# A nanobody against a winged helix surface

The surface covered by this nanobody was mostly helical, with adjoining strands and loops, and it mixed hydrophobic side chains with serines and charged groups. It belonged to a winged helix DNA-binding domain-containing protein from Actinomycetes.

The target sequence: MIDGLDPLIHAPKRLAAMAILANSSSTSFKFLKDHLKLADSDLSKQMSALESAGYITASKEGLGRGSSTTFRMTSAGRRAYESHRNALRALLDPR

The starting nanobody: QVQLVESGGGMVQPGGSLRLSCAASGFTFSENAMSWVRRAPGKGPEWVSTITAFASVTSYAESVEGRFTISRDNAKNTLYLQMNSLKPEDTALYYCAKKSDLGIGNYSYYWGQGTQVTVSS

This is the structural model for those sequences.
């Protein structure tokens, strides 16, 4: 019955992060932290799990101290997210 | 500890097929993207294929697309590479690889010992 749902993407914090990334070309660590109201370590764990799954990439911007991290969906991550959305939609809105 | 053990290599004639396996342990296999990388004689490492966690979304290097198929069995913690229509250029030591868990943006990889594939006429 829940086949087709992605357990990593369906976790509330990771789902919210993926939804934000799906609607933007890239998103900073600061923006996600502020928007999701997460501690640094918690957000780091969530994004690391998505990165390990192959769904996002991270890049560092800036110099020395004060560098920031920016995230983007990979093409595979976008496909996985859309597949998850479709499976969830079918579950929540059966016809 | 992360362990990756490749097997299934061997010698085949051009046009032949092989199936490589990678037994994985020491991490939650199903939640990790997995890759195949190869190193031909006298050359540096070349990315071959990647499969994502769970959704099994796949991607391939242009040189192998259409001939190789990556797959995974998450119940057995095993990664596969089905190699068809093998060419002499596919001769290499094949490794399975997993991105390290050492933090955001850390692009270190764990590698197995590799399995040798030799395609010769």
């Amino acid at each position: 019955m829940i086949d087709g749902l992605d357990p990593l993407i369906h976790a509330p914090k990771r789902l919210a992060a993926m939804a934000i990334l799906a609607n933007s070309s890239s998103t900073s660590f600061k923006f996600l932290k502020d928007h999701l109201k997460l501690a640094d370590s918690d957000l780091s764990k969530q994004m690391s799990a998505l990165e390990s799954a192959g769904y996002i990439t991270a890049s560092k911007e800036g110099l020395g101290r004060g560098s920031s991290t920016t995230f983007r969906m990979t093409s595979a991550g976008r496909r996985a997210y859309e597949s998850h959305r479709n499976a969830l939609r079918a579950l929540l809105d059966p016809r | 500890q992360v362990q990756l053990v490749e097997s299934g290599g061997g010698m085949v004639q051009p046009g032949g097929s092989l199936r490589l396996s990678c037994a994985a342990s020491g991490f939650t296999f199903s939640e990790n993207a997995m890759s195949w990388v190869r190193r031909a004689p006298g050359k540096g490492p070349e990315w071959v294929s990647t499969i994502t966690a769970f959704a099994s979304v796949t991607s391939y290097a242009e040189s192998v697309e259409g001939r190789f198929t990556i797959s995974r069995d998450n119940a057995k913690n095993t990664l596969y590479l089905q190699m068809n229509s093998l060419k002499p250029e596919d001769t290499a030591l094949y490794y399975c690889a997993k991105k390290s868990d050492l933090g955001i943006g850390n692009y270190s990889y764990y590698w197995g010992q590799g399995t040798q594939v030799t395609v010769s006429s």

All structures here were computed, so every effect on binding is a prediction rather than a measurement. Residues are numbered sequentially along each chain, without an antibody numbering scheme.

At the start, the binder's CDR1 loop met target Leu8 and Ser52. CDR2 reached from target Asp6, Pro7 and Leu8 across Tyr55 to Ala76, while CDR3 gathered around target Ser44, Glu51 and Phe71. Each trial made one or two swaps in the best design so far, which we'll call the current lead.

## The contacts of CDR2 and CDR3

In trial 1, the binder bearing F54L and V57L was predicted to fall far short of the current lead, our starting design. In CDR2, Phe54 had rested against target Asp6, Pro7 and Leu8, and Val57 against target Ala76. The variant could not be placed reliably. Both swaps kept hydrophobic side chains, which suggests that shape mattered at one site or both.

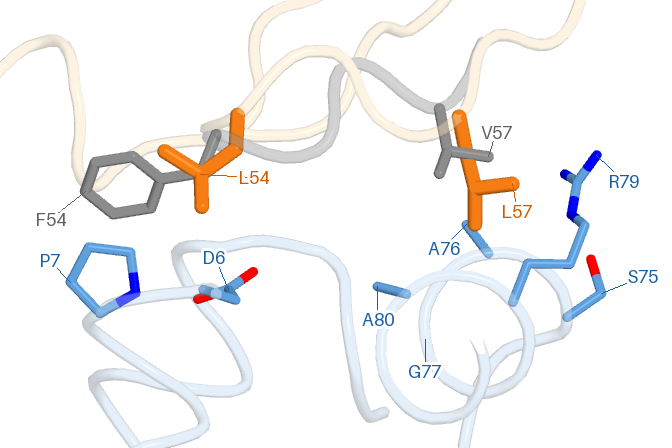
F54L and V57L laid onto the earlier pose near target Asp6, Pro7 and Ala76, with old side chains gray, new ones orange and target residues blue. These views use one predicted model apiece and draw its polar contacts as dashes; only those that persist from model to model count as bonds in the text.

Judged against the current lead, I104N and G105N in trial 2 gave greatly diminished predicted binding. In CDR3, Ile104 had covered target Ser44, Met47, Ser48 and Phe71, while the Gly105 backbone hydrogen-bonded to target Glu51. No dependable arrangement emerged afterward. An amide may have suited that partly hydrophobic patch poorly, or the loop may have needed glycine's flexibility.

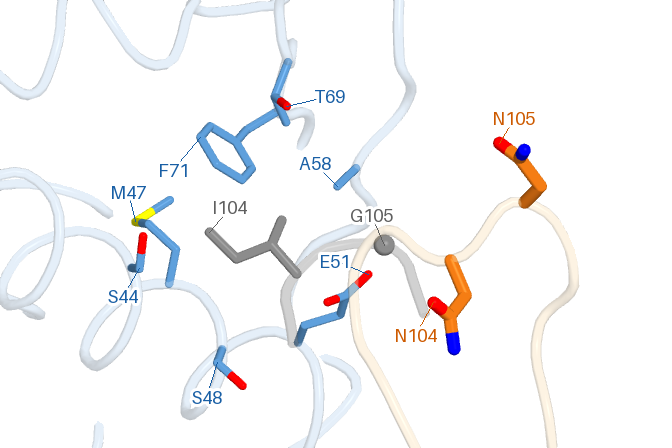
I104N and G105N on the earlier pose, beside target Met47, Glu51 and Phe71.

Trial 3's binder, with A33K and G105K, was a far weaker predicted hit than the current lead. Binder Ala33, in CDR1, and Gly105 had used their backbones to hydrogen-bond with target Ser52 and Glu51, respectively. Such close approaches plausibly left little room for lysine, although the variant's placement was too uncertain to show this.

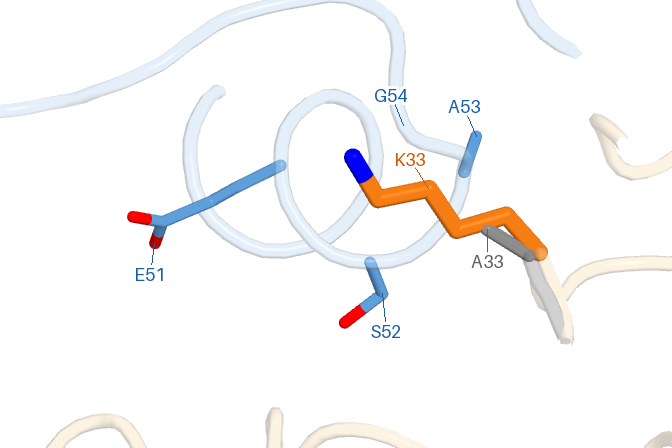
A33K on the earlier pose, near target Glu51, Ser52 and Ala53.

Once A55S was made in trial 4, the modelled interaction was strengthened, and this variant became the current lead. Binder Ala55, in CDR2, had only grazed target Asp6, Tyr55 and Ala80. Serine added a hydroxyl and hydrogen-bonded to that tyrosine, a likely source of the gain. Elsewhere, the backbone of binder Thr58 gained a hydrogen bond to target Arg79, while binder Glu31 lost its contact with target Leu8.

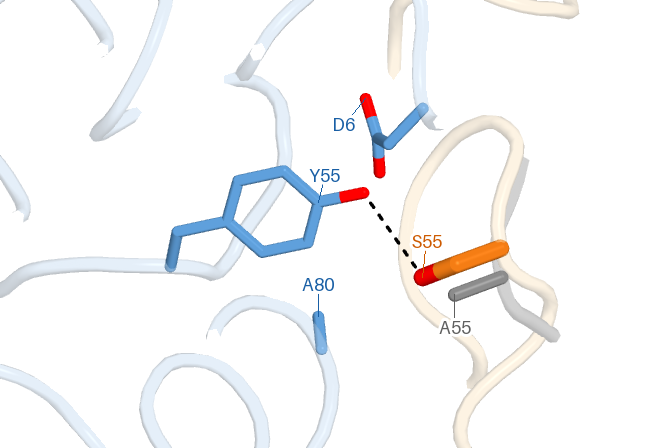
A55S among target Asp6, Tyr55 and Ala80.

Trial 5 set S55T and I104V against the current lead, and the prediction came back far worse. Binder Ser55 had bonded to target Tyr55, and Ile104 had lain against target Ser44, Ser48 and Phe71. The new contacts were uncertain. Threonine's extra methyl may have crowded its site, or the shorter valine may have left its patch underfilled.

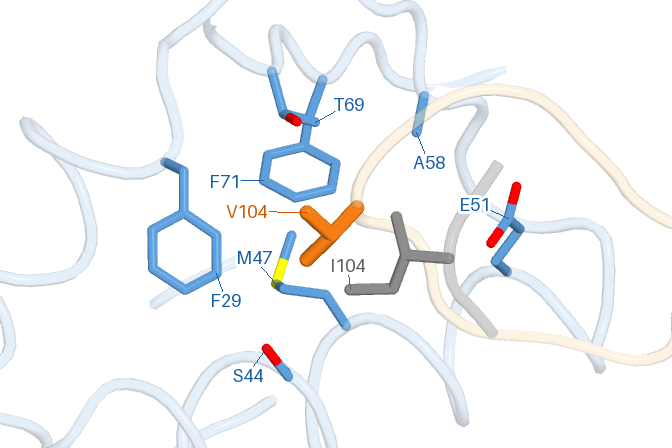
I104V with target Ser44, Met47 and Phe71.

If you made A53D and Y107R, as in trial 6, predicted binding went down sharply, with no trustworthy pose. Binder Ala53, in CDR2, had nestled against the target's own Ala53, making backbone hydrogen bonds to it and to target Tyr55. Binder Tyr107, in CDR3, had hydrogen-bonded to target Glu51 and the Ala58 backbone. Burying aspartate at such a close contact could have been costly, though arginine's effect was not separated out.

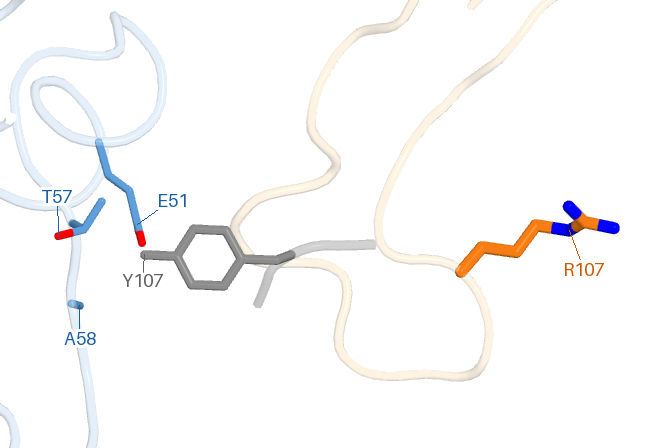
Y107R on the earlier pose, beside target Glu51, Thr57 and Ala58.

## Around target Ser52 and the flanking patches

The binder bearing A33E and I104L, in trial 7, was predicted to underperform the current lead badly. Binder Ala33 had paired backbone to backbone with target Ser52, and Ile104 had touched the patch around target Phe71. Neither replacement could be located with confidence. Glutamate brought bulk and charge, leucine moved a branch point, and either might have spoiled the fit.

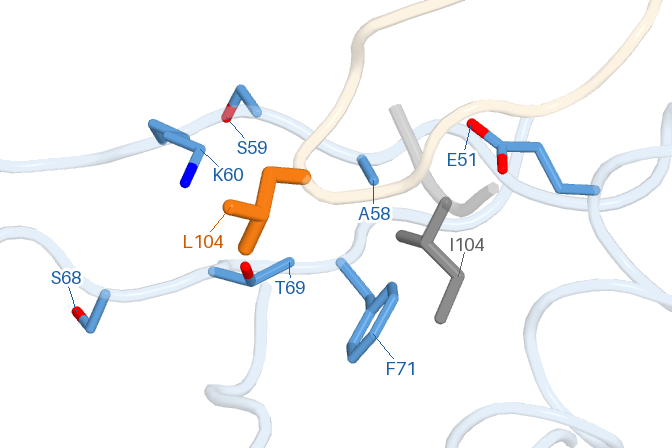
I104L on the earlier pose, near target Ala58, Thr69 and Phe71.

Compared with the current lead, N32D and T52V in trial 8 conferred diminished predicted binding. In CDR1, Asn32 had brushed target Ser52, and aspartate likewise only skimmed target Ser52 and Ala53. In CDR2, valine leaned on target Tyr55 just as Thr52 had. These similar contacts did not explain the decline.

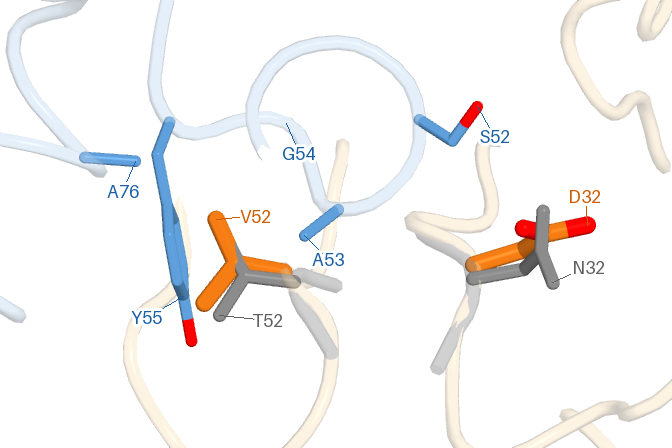
N32D and T52V with target Ser52, Ala53 and Tyr55.

With F54E and G105R, trial 9 produced a much weaker computed hit than the current lead, and no settled binding mode. Binder Phe54 had covered target Pro7 and Leu8, nonpolar partners that offer a carboxylate little. Arginine might seem a match for target Glu51, but binder Gly105 had reached that residue through its backbone, where a long side chain may not have fitted.

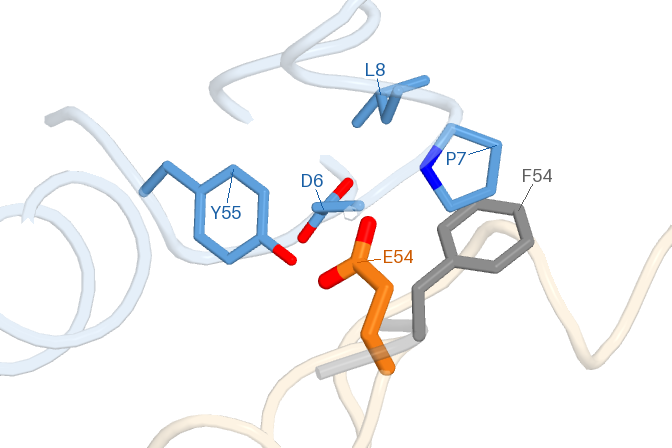
F54E on the earlier pose, facing target Asp6, Pro7 and Leu8.

Once V57W and K99N were made in trial 10, the predicted interaction was severely undermined. Binder Val57 had fitted against target Ala76, Arg79 and Ala80, and Lys99, in CDR3, had formed a salt bridge with target Glu51. With no reliable complex to inspect, we can only infer that tryptophan was too large, that the lost charge mattered, or both.

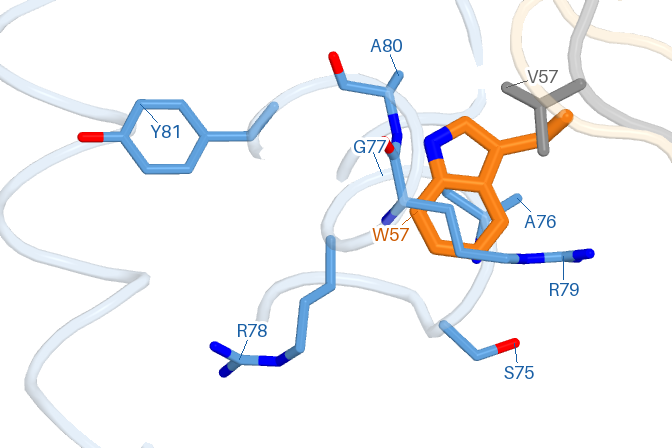
V57W on the earlier pose, against target Ala76, Arg79 and Ala80.

For trial 11, the swaps were F54S and I104F, and the computed result was far worse than the current lead. Binder Phe54 had contacted target Pro7 and Leu8, and Ile104 target Ser44, Ser48 and Phe71; where their replacements sat was unclear. Serine probably offered too little surface at the first site, while phenylalanine may have overfilled the second.

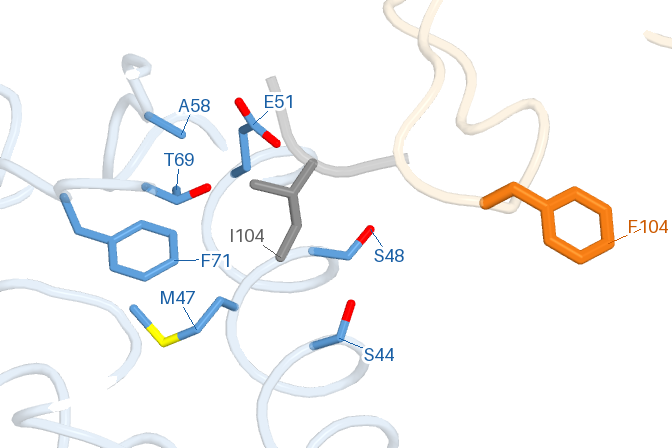
I104F on the earlier pose, among target Ser44, Ser48 and Phe71.

If you combined F54L with G105L, as in trial 12, expected binding dropped steeply. The model gave no convincing counterpart to binder Phe54's packing against target Pro7 and Leu8, or to Gly105's bond with target Glu51. Leucine lacks both a flat ring and glycine's backbone freedom, and either loss could have been responsible.

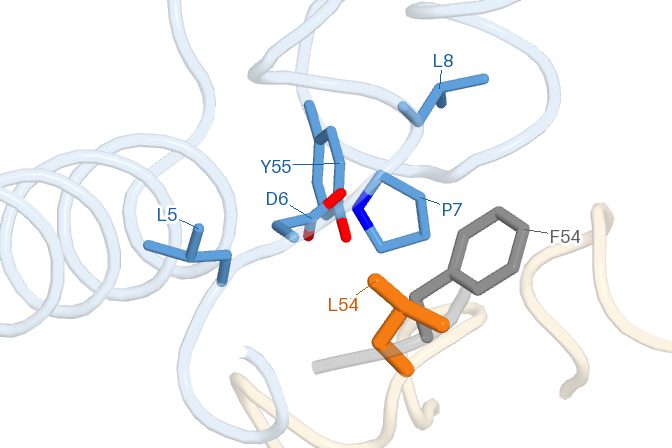
F54L on the earlier pose, near target Pro7, Leu8 and Tyr55.

In trial 13, the binder bearing A33Y and A53M trailed the current lead by a wide predicted margin. The binder's alanines had made backbone hydrogen bonds along target Ser52, Ala53 and Tyr55. Larger side chains can make those same bonds in principle, but here they may have held the chains apart. No firm placement was available to check that.

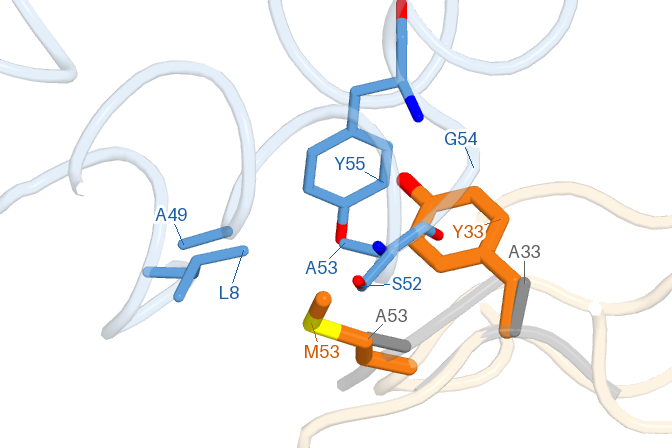
A33Y and A53M on the earlier pose, along target Ser52, Ala53 and Tyr55.

## The helix carrying target Glu51

Judged against the current lead, D101L and Y107G in trial 14 conferred improved predicted binding, and both were carried forward. In CDR3, Asp101 had scarcely reached target Ser52, whereas leucine lay along target Ser48, Glu51 and Ser52. Added packing and the removal of a negative charge near that glutamate may both have helped, though neither swap was tested alone.

Binder Gly107 kept no steady contact, giving up tyrosine's bonds to target Glu51 and Ala58. The binder also lost Gly105's bond to target Glu51 and Ile104's contact with target Ser48. Meanwhile, its Phe54 reached target Ala53, and its Ser55 added a backbone hydrogen bond with target Tyr55. So a design could surrender hydrogen bonds and still rank higher.

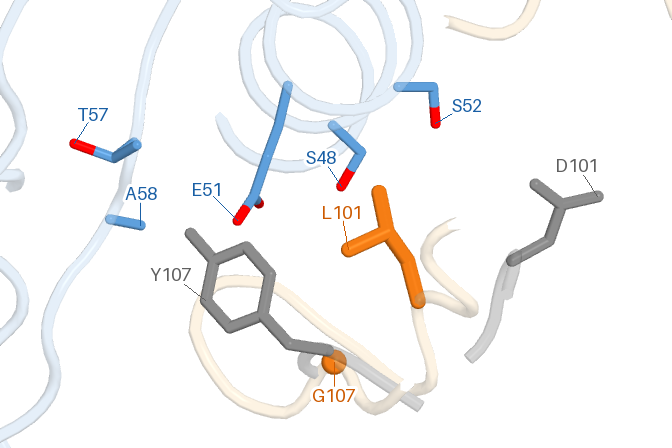
D101L and Y107G with target Ser48, Glu51, Ser52 and Ala58.

The binder with N32L, in trial 15, was a far weaker predicted hit than the current lead. Binder Asn32 had only lightly touched target Ser52. Leucine pressed against it, and binder Gly105 recovered its backbone bond to target Glu51. Those added contacts left the loss unexplained; perhaps asparagine helped to shape CDR1.

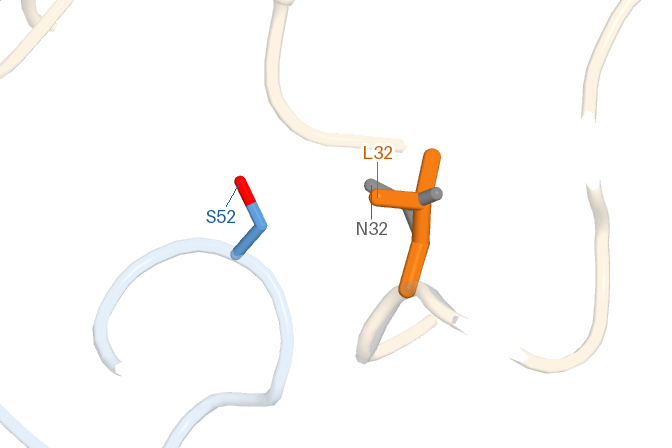
N32L beside target Ser52.

## From target Tyr55 across to Phe71

Once S55T and S59N were made in trial 16, the modelled interaction was greatly weakened, and the pose became uncertain. In CDR2, Ser55 had hydrogen-bonded to target Asp6 and Tyr55, while Ser59 had just reached target Arg79. Threonine at binder position 55 had now appeared in two large losses, suggesting a tight site, although it had company each time.

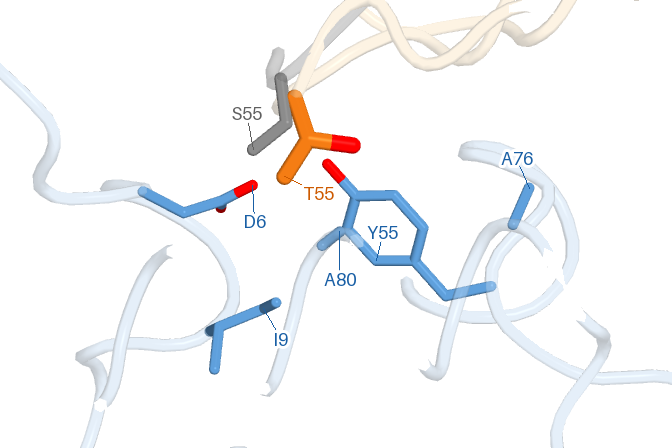
S55T on the earlier pose, among target Asp6, Tyr55 and Ala80.

Trial 17 compared K99H alone with the current lead, and the prediction was far worse. Binder Lys99 had supplied the salt bridge to target Glu51, and the histidine variant found no credible docking position. Histidine is shorter and mostly uncharged at neutral pH, so the site probably needed lysine's reach, its charge or both.

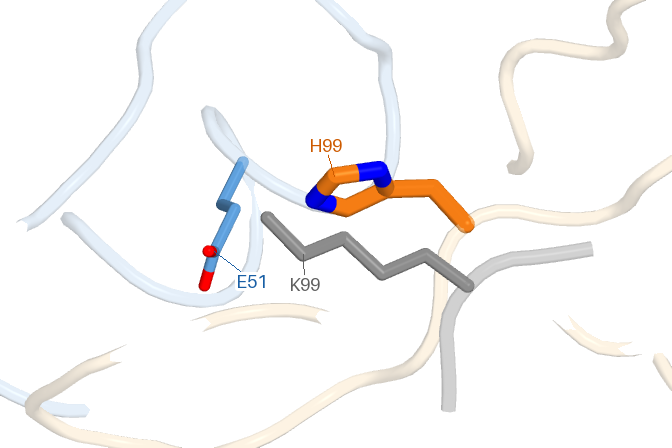
K99H beside target Glu51.

If you made F54Y and I104P, as in trial 18, predicted binding went up, and both swaps joined the current lead. Binder Tyr54 kept an aromatic ring against target Pro7, Leu8 and Ala53. Binder Pro104 retained isoleucine's contacts with target Ser44 and Phe71 and added Met47, while binder Ser59 gained a hydrogen bond to target Arg79. Proline may have steadied CDR3 in a suitable shape, but the credit could not be divided between the swaps.

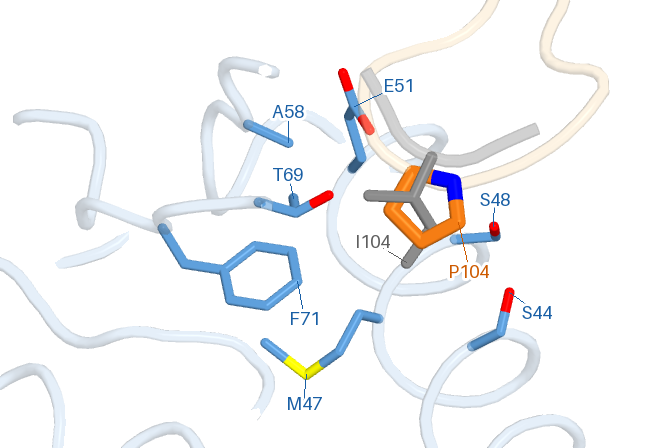
I104P against target Ser44, Met47 and Phe71.

## The whole interface

The best design overall came from trial 18. It carried F54Y, A55S, D101L, I104P and Y107G, and its predicted binding was far better than the start's, with a confidently modelled interface.

Its sequence: QVQLVESGGGMVQPGGSLRLSCAASGFTFSENAMSWVRRAPGKGPEWVSTITAYSSVTSYAESVEGRFTISRDNAKNTLYLQMNSLKPEDTALYYCAKKSLLGPGNGSYYWGQGTQVTVSS

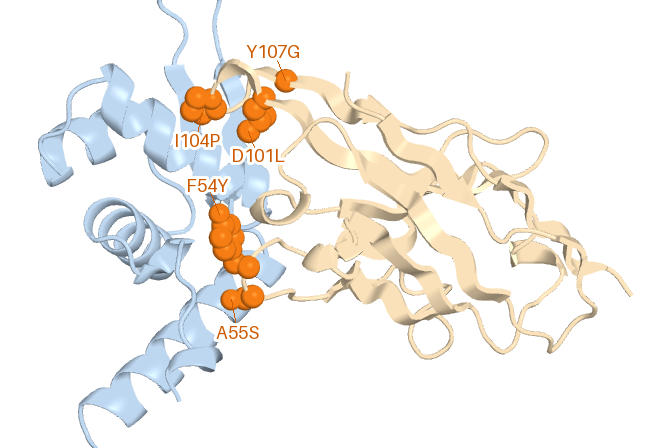
The final complex, with the target pale blue, the binder pale orange and side chains that differ from the start as orange spheres.

So what did this target want from a binder? In CDR2, the predictions favored an aromatic ring at position 54 against target Pro7 and Leu8, and a small hydrogen-bonding serine at 55 beside target Asp6 and Tyr55. That serine was the only gain traced to a single swap. Binder Thr52 rested on target Gly54 and Tyr55, compact Val57 fitted the helix around target Ala76, and binder Thr58 and Ser59 hydrogen-bonded to target Arg79.

In CDR3, the predictions favored lysine at 99 opposite target Glu51, leucine at 101 along the same helix, and proline or isoleucine at 104 near target Phe71. Binder Tyr107 was dispensable, at least alongside Leu101. Small residues were preferred at binder Ala33, Ala53 and Gly105, where the backbone made the hydrogen bonds.

The predictions argued against bulk or charge at those small positions, against losing the ring at 54 or the lysine at 99, and against threonine at 55. They also disfavored replacing binder Asn32, despite its slight contact. Most of these cautions came from paired swaps, so the firmest were the ones tested alone: keep the binder's Lys99 and Asn32.